Design review of a nanobody against a YopX domain protein

Target, a YopX protein domain-containing protein from Bacillota: MKTIDVFQCELNKTIPLEYIGSVKYIGESFGVDSLTNDYEYNIVKDDNGDLKVVDDSEEDYLYDLMNPRPTNNSSLGGKFYYVDDPDGILANVGIEEYNN

Starting nanobody: QVQLVESGGGLVQAGGSLRLSCAASGFTGSIKGMAWYRQAPGKEREWVAAIYSRGGKTRYADSVKGRFTISRDNAKNTVYLQMNSLKPEDTAVYYCNVELPTSGRGIDSYWGQGTQVTVSA

A model of the two together, with the target as the first chain:
Amino acid sequence: MKTIDVFQCELNKTIPLEYIGSVKYIGESFGVDSLTNDYEYNIVKDDNGDLKVVDDSEEDYLYDLMNPRPTNNSSLGGKFYYVDDPDGILANVGIEEYNN
Amino acid sequence: QVQLVESGGGLVQAGGSLRLSCAASGFTGSIKGMAWYRQAPGKEREWVAAIYSRGGKTRYADSVKGRFTISRDNAKNTVYLQMNSLKPEDTAVYYCNVELPTSGRGIDSYWGQGTQVTVSA
Repeated sequence: MKTIDVFQCELNKTIPLEYIGSVKYIGESFGVDSLTNDYEYNIVKDDNGDLKVVDDSEEDYLYDLMNPRPTNNSSLGGKFYYVDDPDGILANVGIEEYNN
Repeated sequence: QVQLVESGGGLVQAGGSLRLSCAASGFTGSIKGMAWYRQAPGKEREWVAAIYSRGGKTRYADSVKGRFTISRDNAKNTVYLQMNSLKPEDTAVYYCNVELPTSGRGIDSYWGQGTQVTVSA
């Protein structure tokens, strides 16, 4: 099982989280430290079994992996495409492969 | 339900200082990123400063570097903008912008009502 170290603000330290794969975000950049167009992000699994994005903040946050956007319509957001999916988990969620 | 209360604006002479505050409430959890923007009459809203969730990493617009300092108090869910060496061109309505993780699957952006800063010669 591959892990990556992810900072936990409430603990003021990094912890290892299970690495699931990586995605590229294509769409409108949004947030102070959230998602930027054409950037790649690691996907990790937390202790609850949730798939989270290590976003521009370098912390893991919960996004709608099929429709990453703010829920209050402050941005149209975009789409994730997987770049690395060693166990096929991102494909099984329905994320398409990045081919550009 | 989410509320942002901005304060600290006012009239000040050039060379003076002001400290703006933006307190966020009406939610659970921690604020992600926070930023200040400003809008002068006849101009578009422009970014001024940002402070990220991690470690207080900060960024500033070139026009304010060395004069303004952004900071945050996570226990109070409050972001501050310390403005020193103020110039008449700093005159604007200042807006705070905060990002909140939702309980679902998203990061939502909220804006304050704005606070006026007027710097006289």

The site is an acidic patch of strands and loops. At the start, the binder's CDR1 and CDR2 meet the target around V32, D33 and E58, while CDR3 lies along target Y61 to D64 and reaches T71 and N72. Numbering is sequential along each chain, with no antibody scheme, and every mutation is in the binder. The structures and binding effects, however plausible, are computed rather than measured.

Trial 1. S30→L + A50→V + G106→D. S30 and A50 only graze target E10 and V32, while G106 makes a backbone-to-backbone hydrogen bond with target L62. Computationally, the variant binds less well than the starting design, and no reliable pose emerges. An added carboxylate may be unwelcome on this acidic surface, though the two larger hydrophobic side chains could also be responsible.

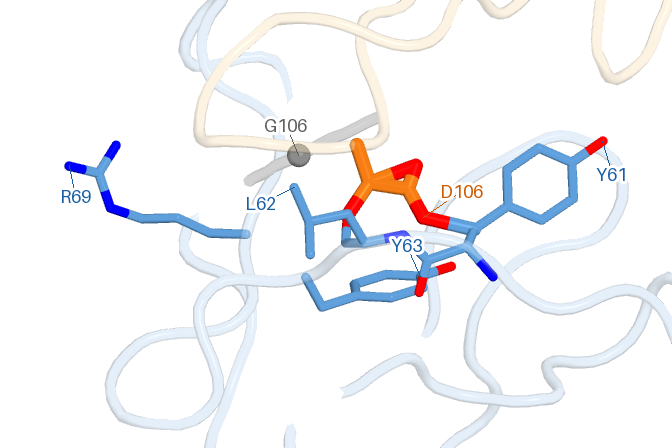
G106→D near target Y61, L62, Y63 and R69, with the old side chain gray, the new one orange and target residues blue. These views use one predicted model apiece and draw its polar contacts as dashes; the discussion ignores those that don't recur across predictions.

Trial 2. G33→F + R54→F + G104→M. G33 brushes target V32 and D33, R54 rests on target F7 and forms a salt bridge with E58, and G104 skims target L62. Predicted affinity decreases, and the complex is too uncertain to give new contacts. Phenylalanine cannot keep the salt bridge, and bulky replacements for two glycines may crowd the interface or strain the loops.

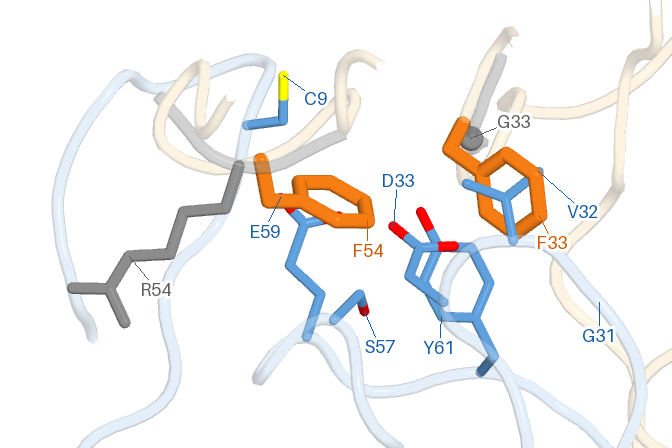
R54→F + G33→F laid onto the earlier pose, near target C9, V32, D33 and E59.

Trial 3. A35→M + I107→L + D108→R. A35 lightly touches target V32, I107 lies against target Y61 and Y63, and D108 hydrogen-bonds to target T71 and N72. Modelled binding suffers, with no dependable placement of the binder. Arginine probably cannot reproduce the hydrogen bonds that the short aspartate accepts, but its effect is not separated from the others.

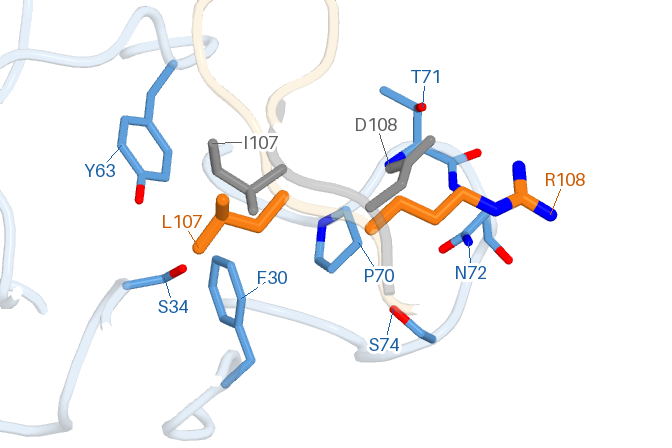
I107→L + D108→R laid onto the earlier pose, near target Y63, T71 and N72.

Trial 4. R54→D + D108→Y. R54 contacts target F7 and E58, and D108 holds the backbone of target T71 and N72. Following these mutations, the binder is expected to bind more weakly. Its pose is unresolved, but a negative charge where arginine paired with target E58 is a plausible cost, as is losing the aspartate at 108.

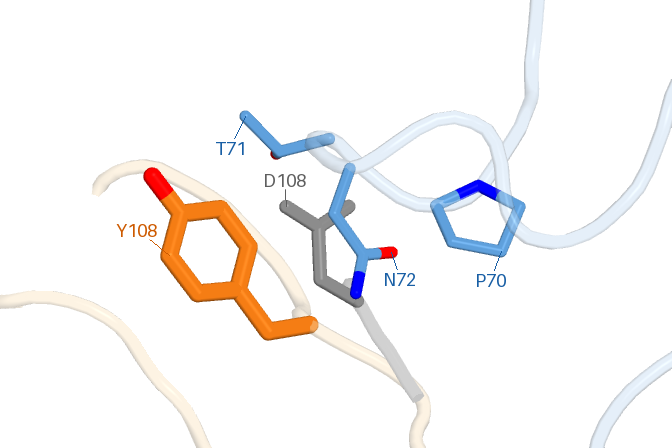
D108→Y beside target P70, T71 and N72.

Trial 5. K32→N + R54→V + R105→F. K32 forms salt bridges with target D33 and D55, hydrogen-bonds to S34 and leans on Y61. R54 pairs with target E58, and R105 runs along target L62 to D64. The predicted consequence for complex formation is a large loss, with no credible pose. Removing three positive charges at once probably takes away much of the attraction to this site.

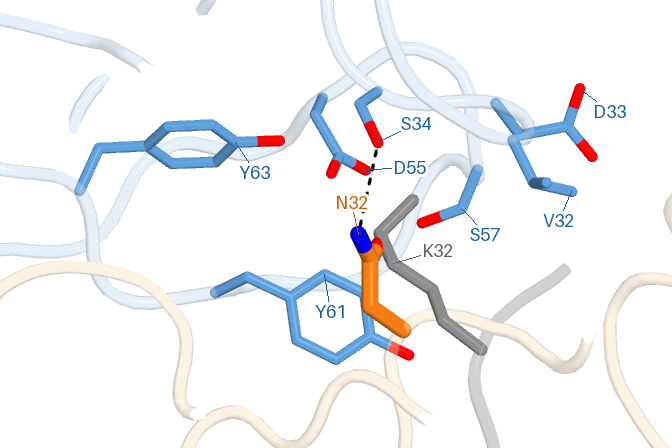
K32→N among target D33, S34, D55 and Y61.

Trial 6. M34→W + A50→N + I107→V. M34 and A50 are at the edge of contact with target V32, and I107 sits on target Y61 and Y63. The set yields a looser binder in the model, and no settled complex. Position 34 usually points into a nanobody's core, so tryptophan might distort CDR1, while valine offers the tyrosines less surface.

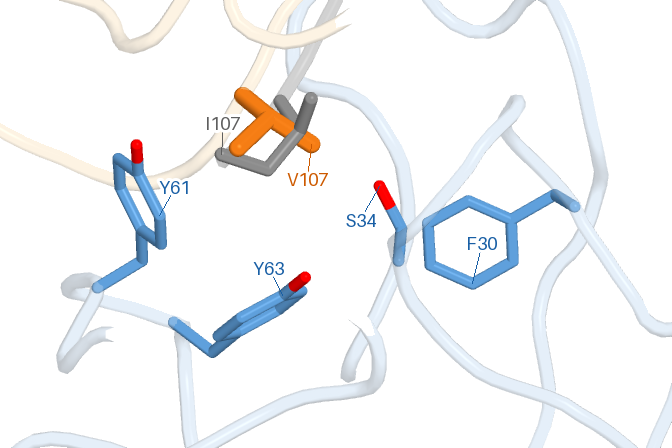
I107→V with target F30, S34, Y61 and Y63.

Trial 7. R54→L + G106→N + Y110→F. R54 engages target F7 and E58, G106 bonds to the backbone of target L62, and Y110 just reaches target N72. Computationally, the variant binds comparably to the running best, which is still the starting design. L54 rests against target F7 and E58 without a salt bridge. N106 keeps the L62 bond and adds hydrogen bonds to the backbone of target D64 and R69, while F110 stays peripheral. The new bonds may offset the lost charge pair.

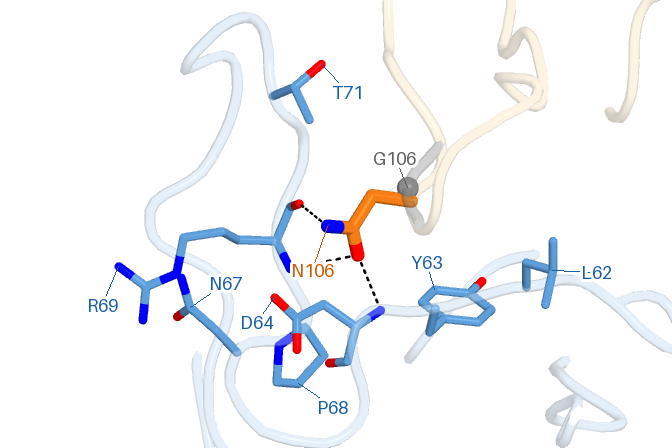
G106→N with target L62, D64 and R69.

Trial 8. P101→V + S109→P. P101 lies on target Y61, and the backbone of S109 hydrogen-bonds to target N72. Predicted affinity increases greatly, and this variant becomes the running best. The pose shifts, with V101 still on Y61 and P109 nestled against T71 and N72. Binder Y37 gains hydrogen bonds to target G31 and N72, and S30 meets target E10, while S53 loses its bond to target E59. Removing one proline and introducing another probably reshapes CDR3 so that the framework can join the interface.

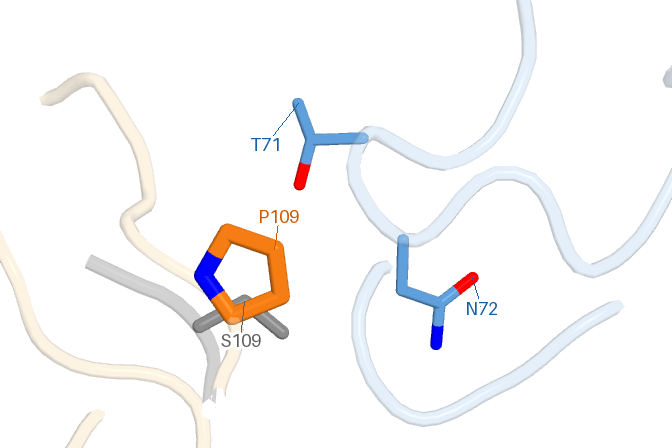
S109→P beside target T71 and N72, with the old binder laid onto the new pose.

Trial 9. R54→V + R59→L + G106→L. In the shifted pose R54 rests on target F7, and G106 only brushes target Y61 and L62. R59 forms a salt bridge with target D56 and hydrogen-bonds to F30, S34 and T36. Modelled binding suffers badly. V54 merely grazes target C9, neither leucine holds a steady contact, and binder R105 loses its hydrogen bond to target Y61. The likeliest cost is R59's polar network, which leucine cannot supply.

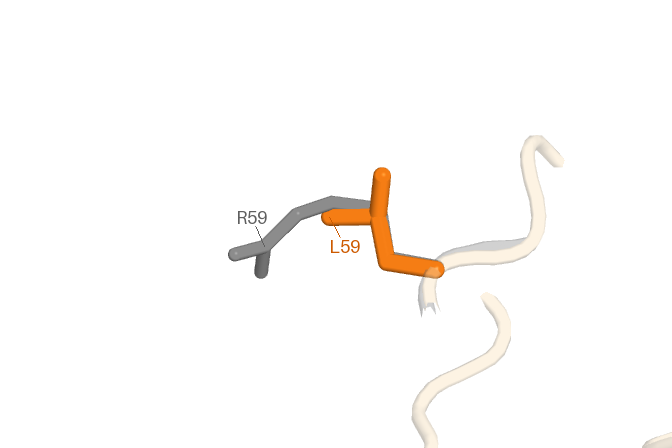
R59→L, with the old binder laid onto the new pose and no target residue close enough to draw.

Trial 10. I31→K + G33→D + Y52→W. I31 and G33 have only glancing contact with target C9 and V32. Y52 fits among target V32, S34, D56 and S57 and hydrogen-bonds to S34. The binder is now expected to bind far more weakly, with no trustworthy pose. Tryptophan is larger and lacks the tyrosine hydroxyl, and the new aspartate may put negative charge too near the target's own D33.

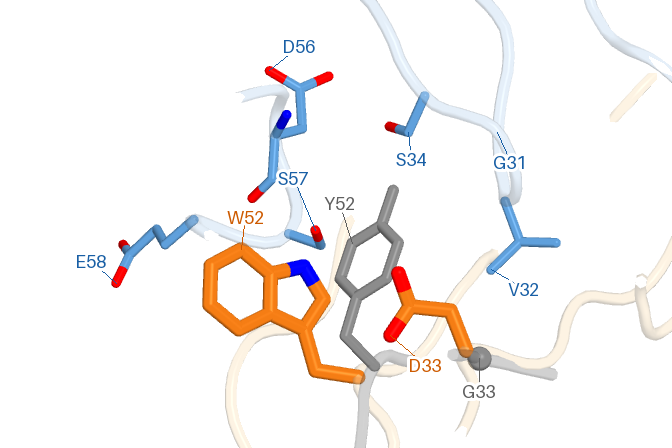
Y52→W + G33→D laid onto the earlier pose, near target V32, S34, D56 and S57.

Trial 11. R54→H + K57→S + P109→S. R54 touches target F7, K57 binds target E58 and the backbone of D56, and P109 sits against target T71 and N72. The predicted result is a large loss, and the binder cannot be placed with confidence. CDR2 gives up two basic side chains while CDR3 loses its proline, and either change could undo the shifted pose.

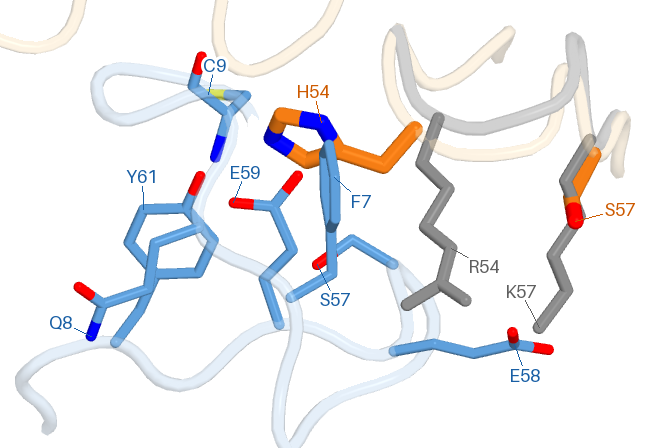
R54→H + K57→S laid onto the earlier pose, near target F7, E58 and E59.

Trial 12. S30→F + A50→P + R54→K. S30 lies against target C9 and E10, A50 against target V32, and R54 against target F7. The combination yields a looser binder by prediction. K54 keeps F7 and adds a salt bridge with target E58, but F30 contacts target Y61 in place of C9 and E10, and P50 hardly meets V32. Binder Y37, K57 and R59 each lose a hydrogen bond to the target backbone. The bulky ring or a proline in the strand may disturb the fit.

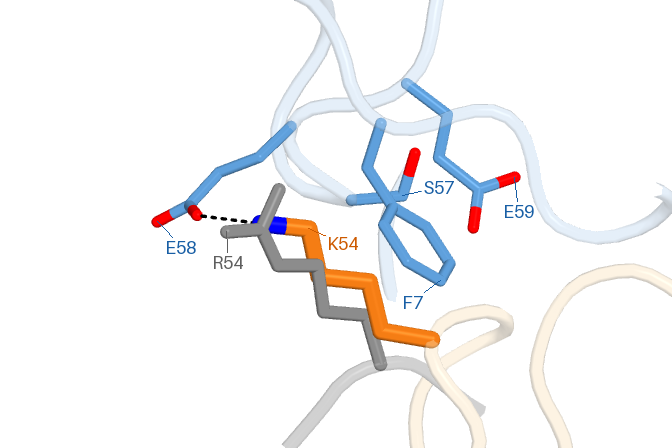
R54→K with target F7, S57, E58 and E59.

Trial 13. G104→R + R105→H. The backbone of G104 hydrogen-bonds to target K52. R105 forms salt bridges with target E10, E59 and D60, lies on Q8 and Y61, and bonds to the backbone of L62. Computationally, the variant compares unfavorably with the running best. R104 keeps the K52 bond and gains a salt bridge with target D50. H105 hydrogen-bonds to target Q8, E10 and D60 but makes no salt bridges. A mostly neutral histidine is probably a poor substitute for arginine in this acidic cluster.

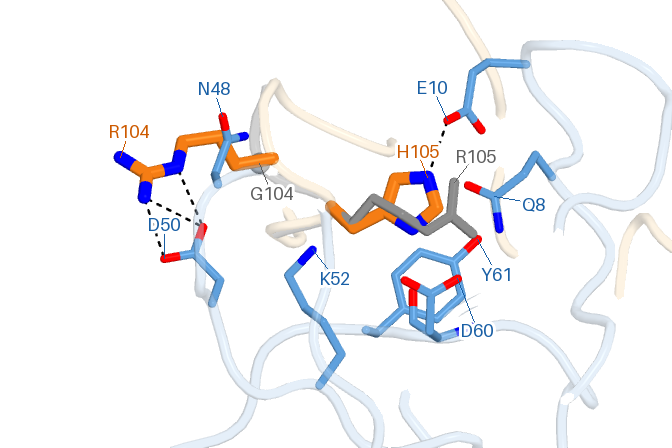
R105→H + G104→R with target Q8, E10, D50, K52 and D60.

Trial 14. K57→R + I107→R. K57 holds target E58 and the backbone of D56, and I107 touches target Y61. Predicted affinity is maintained, so the running best stands. R57 preserves both of the lysine's interactions. R107 spreads over target Y61, Y63 and T71, forms a salt bridge with D33 and hydrogen-bonds to the backbone of L62. Binder Y37 and E99 lose hydrogen bonds to target G31 and N72 as other bonds form, and the contacts do not explain why there is no net gain.

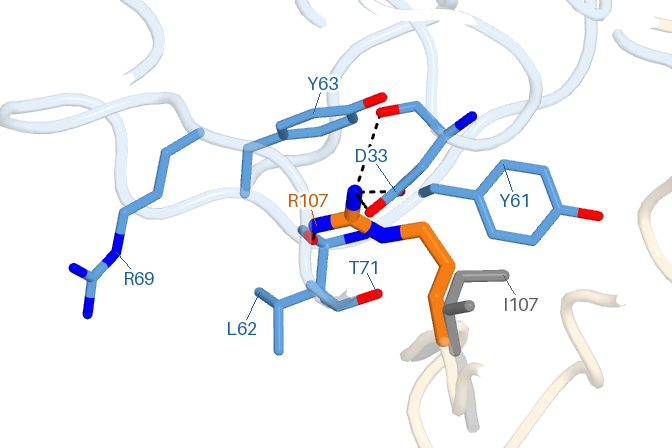
I107→R with target D33, Y61, L62, Y63 and T71.

Trial 15. S30→P + K57→R + P109→S. S30 meets target C9 and E10, K57 meets target D56 and E58, and P109 meets target T71 and N72. Modelled binding suffers severely and the pose shifts. P30 and R57 have no lasting contacts, S109 makes backbone hydrogen bonds to target N72 and S74, and binder Y37 loses those same two partners. Several contacts of the starting design return. Together with trial 11, this suggests that P109 supports the stronger predicted pose, although it is never reverted alone.

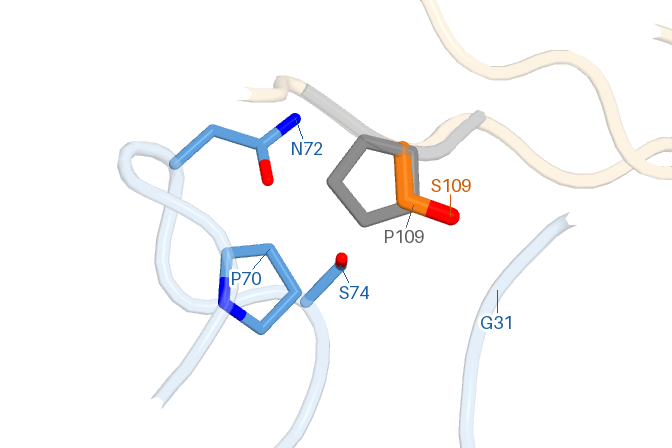
P109→S near target P70, N72 and S74, with the old binder laid onto the new pose.

Trial 16. S30→A + G104→R + I107→R. S30 rests on target C9 and E10, G104 bonds through its backbone to target K52, and I107 rests on target Y61. The variant is expected to bind more strongly and becomes the running best. A30 keeps the serine's contacts. R104 pairs with target D50, and R107 pairs with target D33 while covering Y61, Y63 and T71. Both arginines appeared earlier without a net gain, so the benefit may depend on combining them, keeping R105 or adding the alanine.

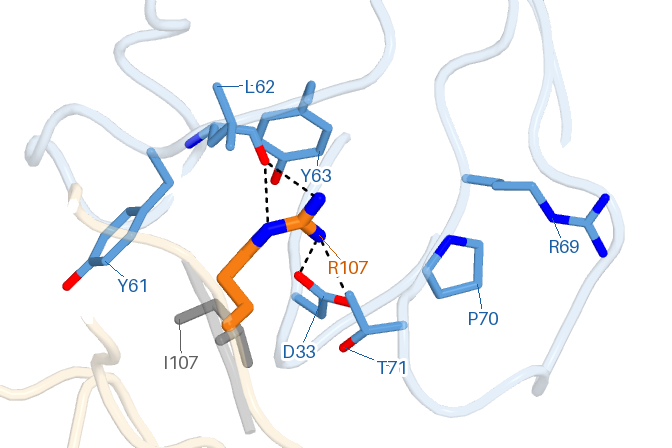
I107→R with target D33, Y61, Y63, R69 and T71.

Trial 17. A35→T + Y52→D + R105→N. A35 and Y52 both lie against target V32, Y52 also hydrogen-bonds to target S34, and R105 bridges target E10, E59 and D60. The prediction is a large loss, with no convincing complex. Asparagine cannot replace those salt bridges, and aspartate at 52 probably trades aromatic packing for repulsion near target D56.

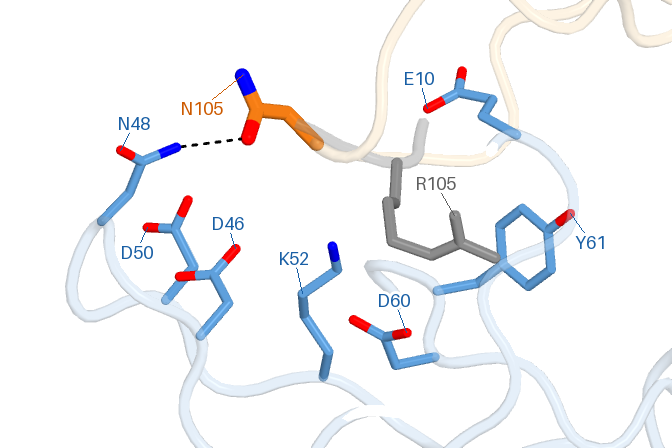
R105→N with target E10, D50, D60 and Y61.

Trial 18. I31→L + M34→V + R104→E. I31 and M34 skim target C9 and V32, while R104 binds target D50 and the backbone side of its own residue hydrogen-bonds to target K52. The set yields a much looser binder in the model. L31 and E104 make no steady contacts, and V34 remains marginal. Binder A30 leaves target C9 and E10, and binder K32 loses its salt bridge with target D33 while gaining one with E59. Repulsion between E104 and target D50 is a likely contributor, though the CDR1 mutations may also displace that loop.

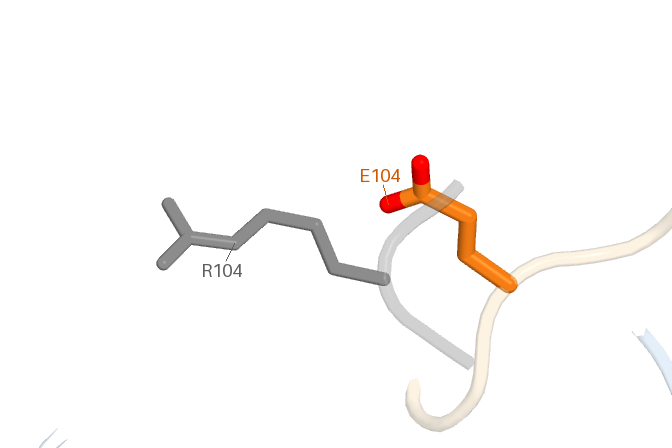
R104→E, with the old binder laid onto the new pose and no target residue close enough to draw.

Trial 19. S53→A + R54→K + S103→D. S53 grazes target C9, R54 rests on target F7, and S103 has no stable partner. Computationally, the variant binds favorably compared with the running best and replaces it. A53 settles against C9, and K54 keeps F7 while forming a salt bridge with target E58, as in trial 12. D103 stays clear of the target, and binder Y52 loses its packing on target D56. The closer CDR2 fit plausibly explains the gain, but no mutation is isolated.

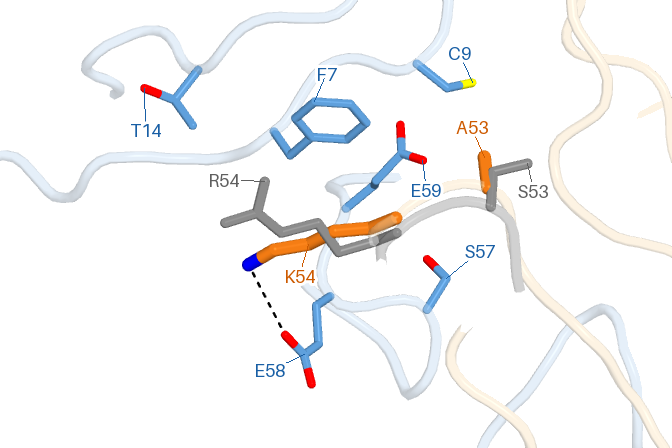
R54→K + S53→A with target F7, C9, E58 and E59.

The overall best design comes from trial 19. It carries S30→A + S53→A + R54→K + P101→V + S103→D + G104→R + I107→R + S109→P, has a confidently modelled interface, and is predicted to bind far better than the start.

Final sequence: QVQLVESGGGLVQAGGSLRLSCAASGFTGAIKGMAWYRQAPGKEREWVAAIYAKGGKTRYADSVKGRFTISRDNAKNTVYLQMNSLKPEDTAVYYCNVELVTDRRGRDPYWGQGTQVTVSA

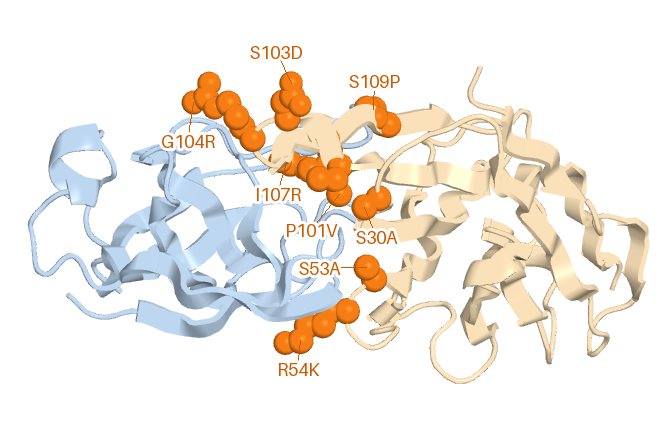
The final complex, with the target pale blue, the binder pale orange and side chains that differ from the start as orange spheres.

The predictions favor long, basic side chains placed to meet this target's carboxylates. Binder K32 pairs with target D33 and D55, K54 and K57 with target E58, and R59 with target D56. In CDR3, R104 pairs with target D50, R105 with target E10, E59 and D60, and R107 with target D33. Added charge is no guarantee, however, since several variants with a new arginine gain nothing.

They also favor compact residues where the fit is close: binder A30 and A53 against target C9, A35 and A50 against target V32, and V101 against target Y61. Binder Y52 supplies a ring and hydroxyl at target V32 and S34. V101 and P109 together bring the largest predicted gain, in a pose where framework Y37 hydrogen-bonds to target N72 and S74.

Judging from mutations tested in groups, the predictions argue against bulk at binder positions 30, 33, 35 and 50, against replacing Y52, R59, R105 or P109, and against acidic residues facing the target's carboxylates. An added acid appears tolerable at binder position 103, which makes no steady contact with the target.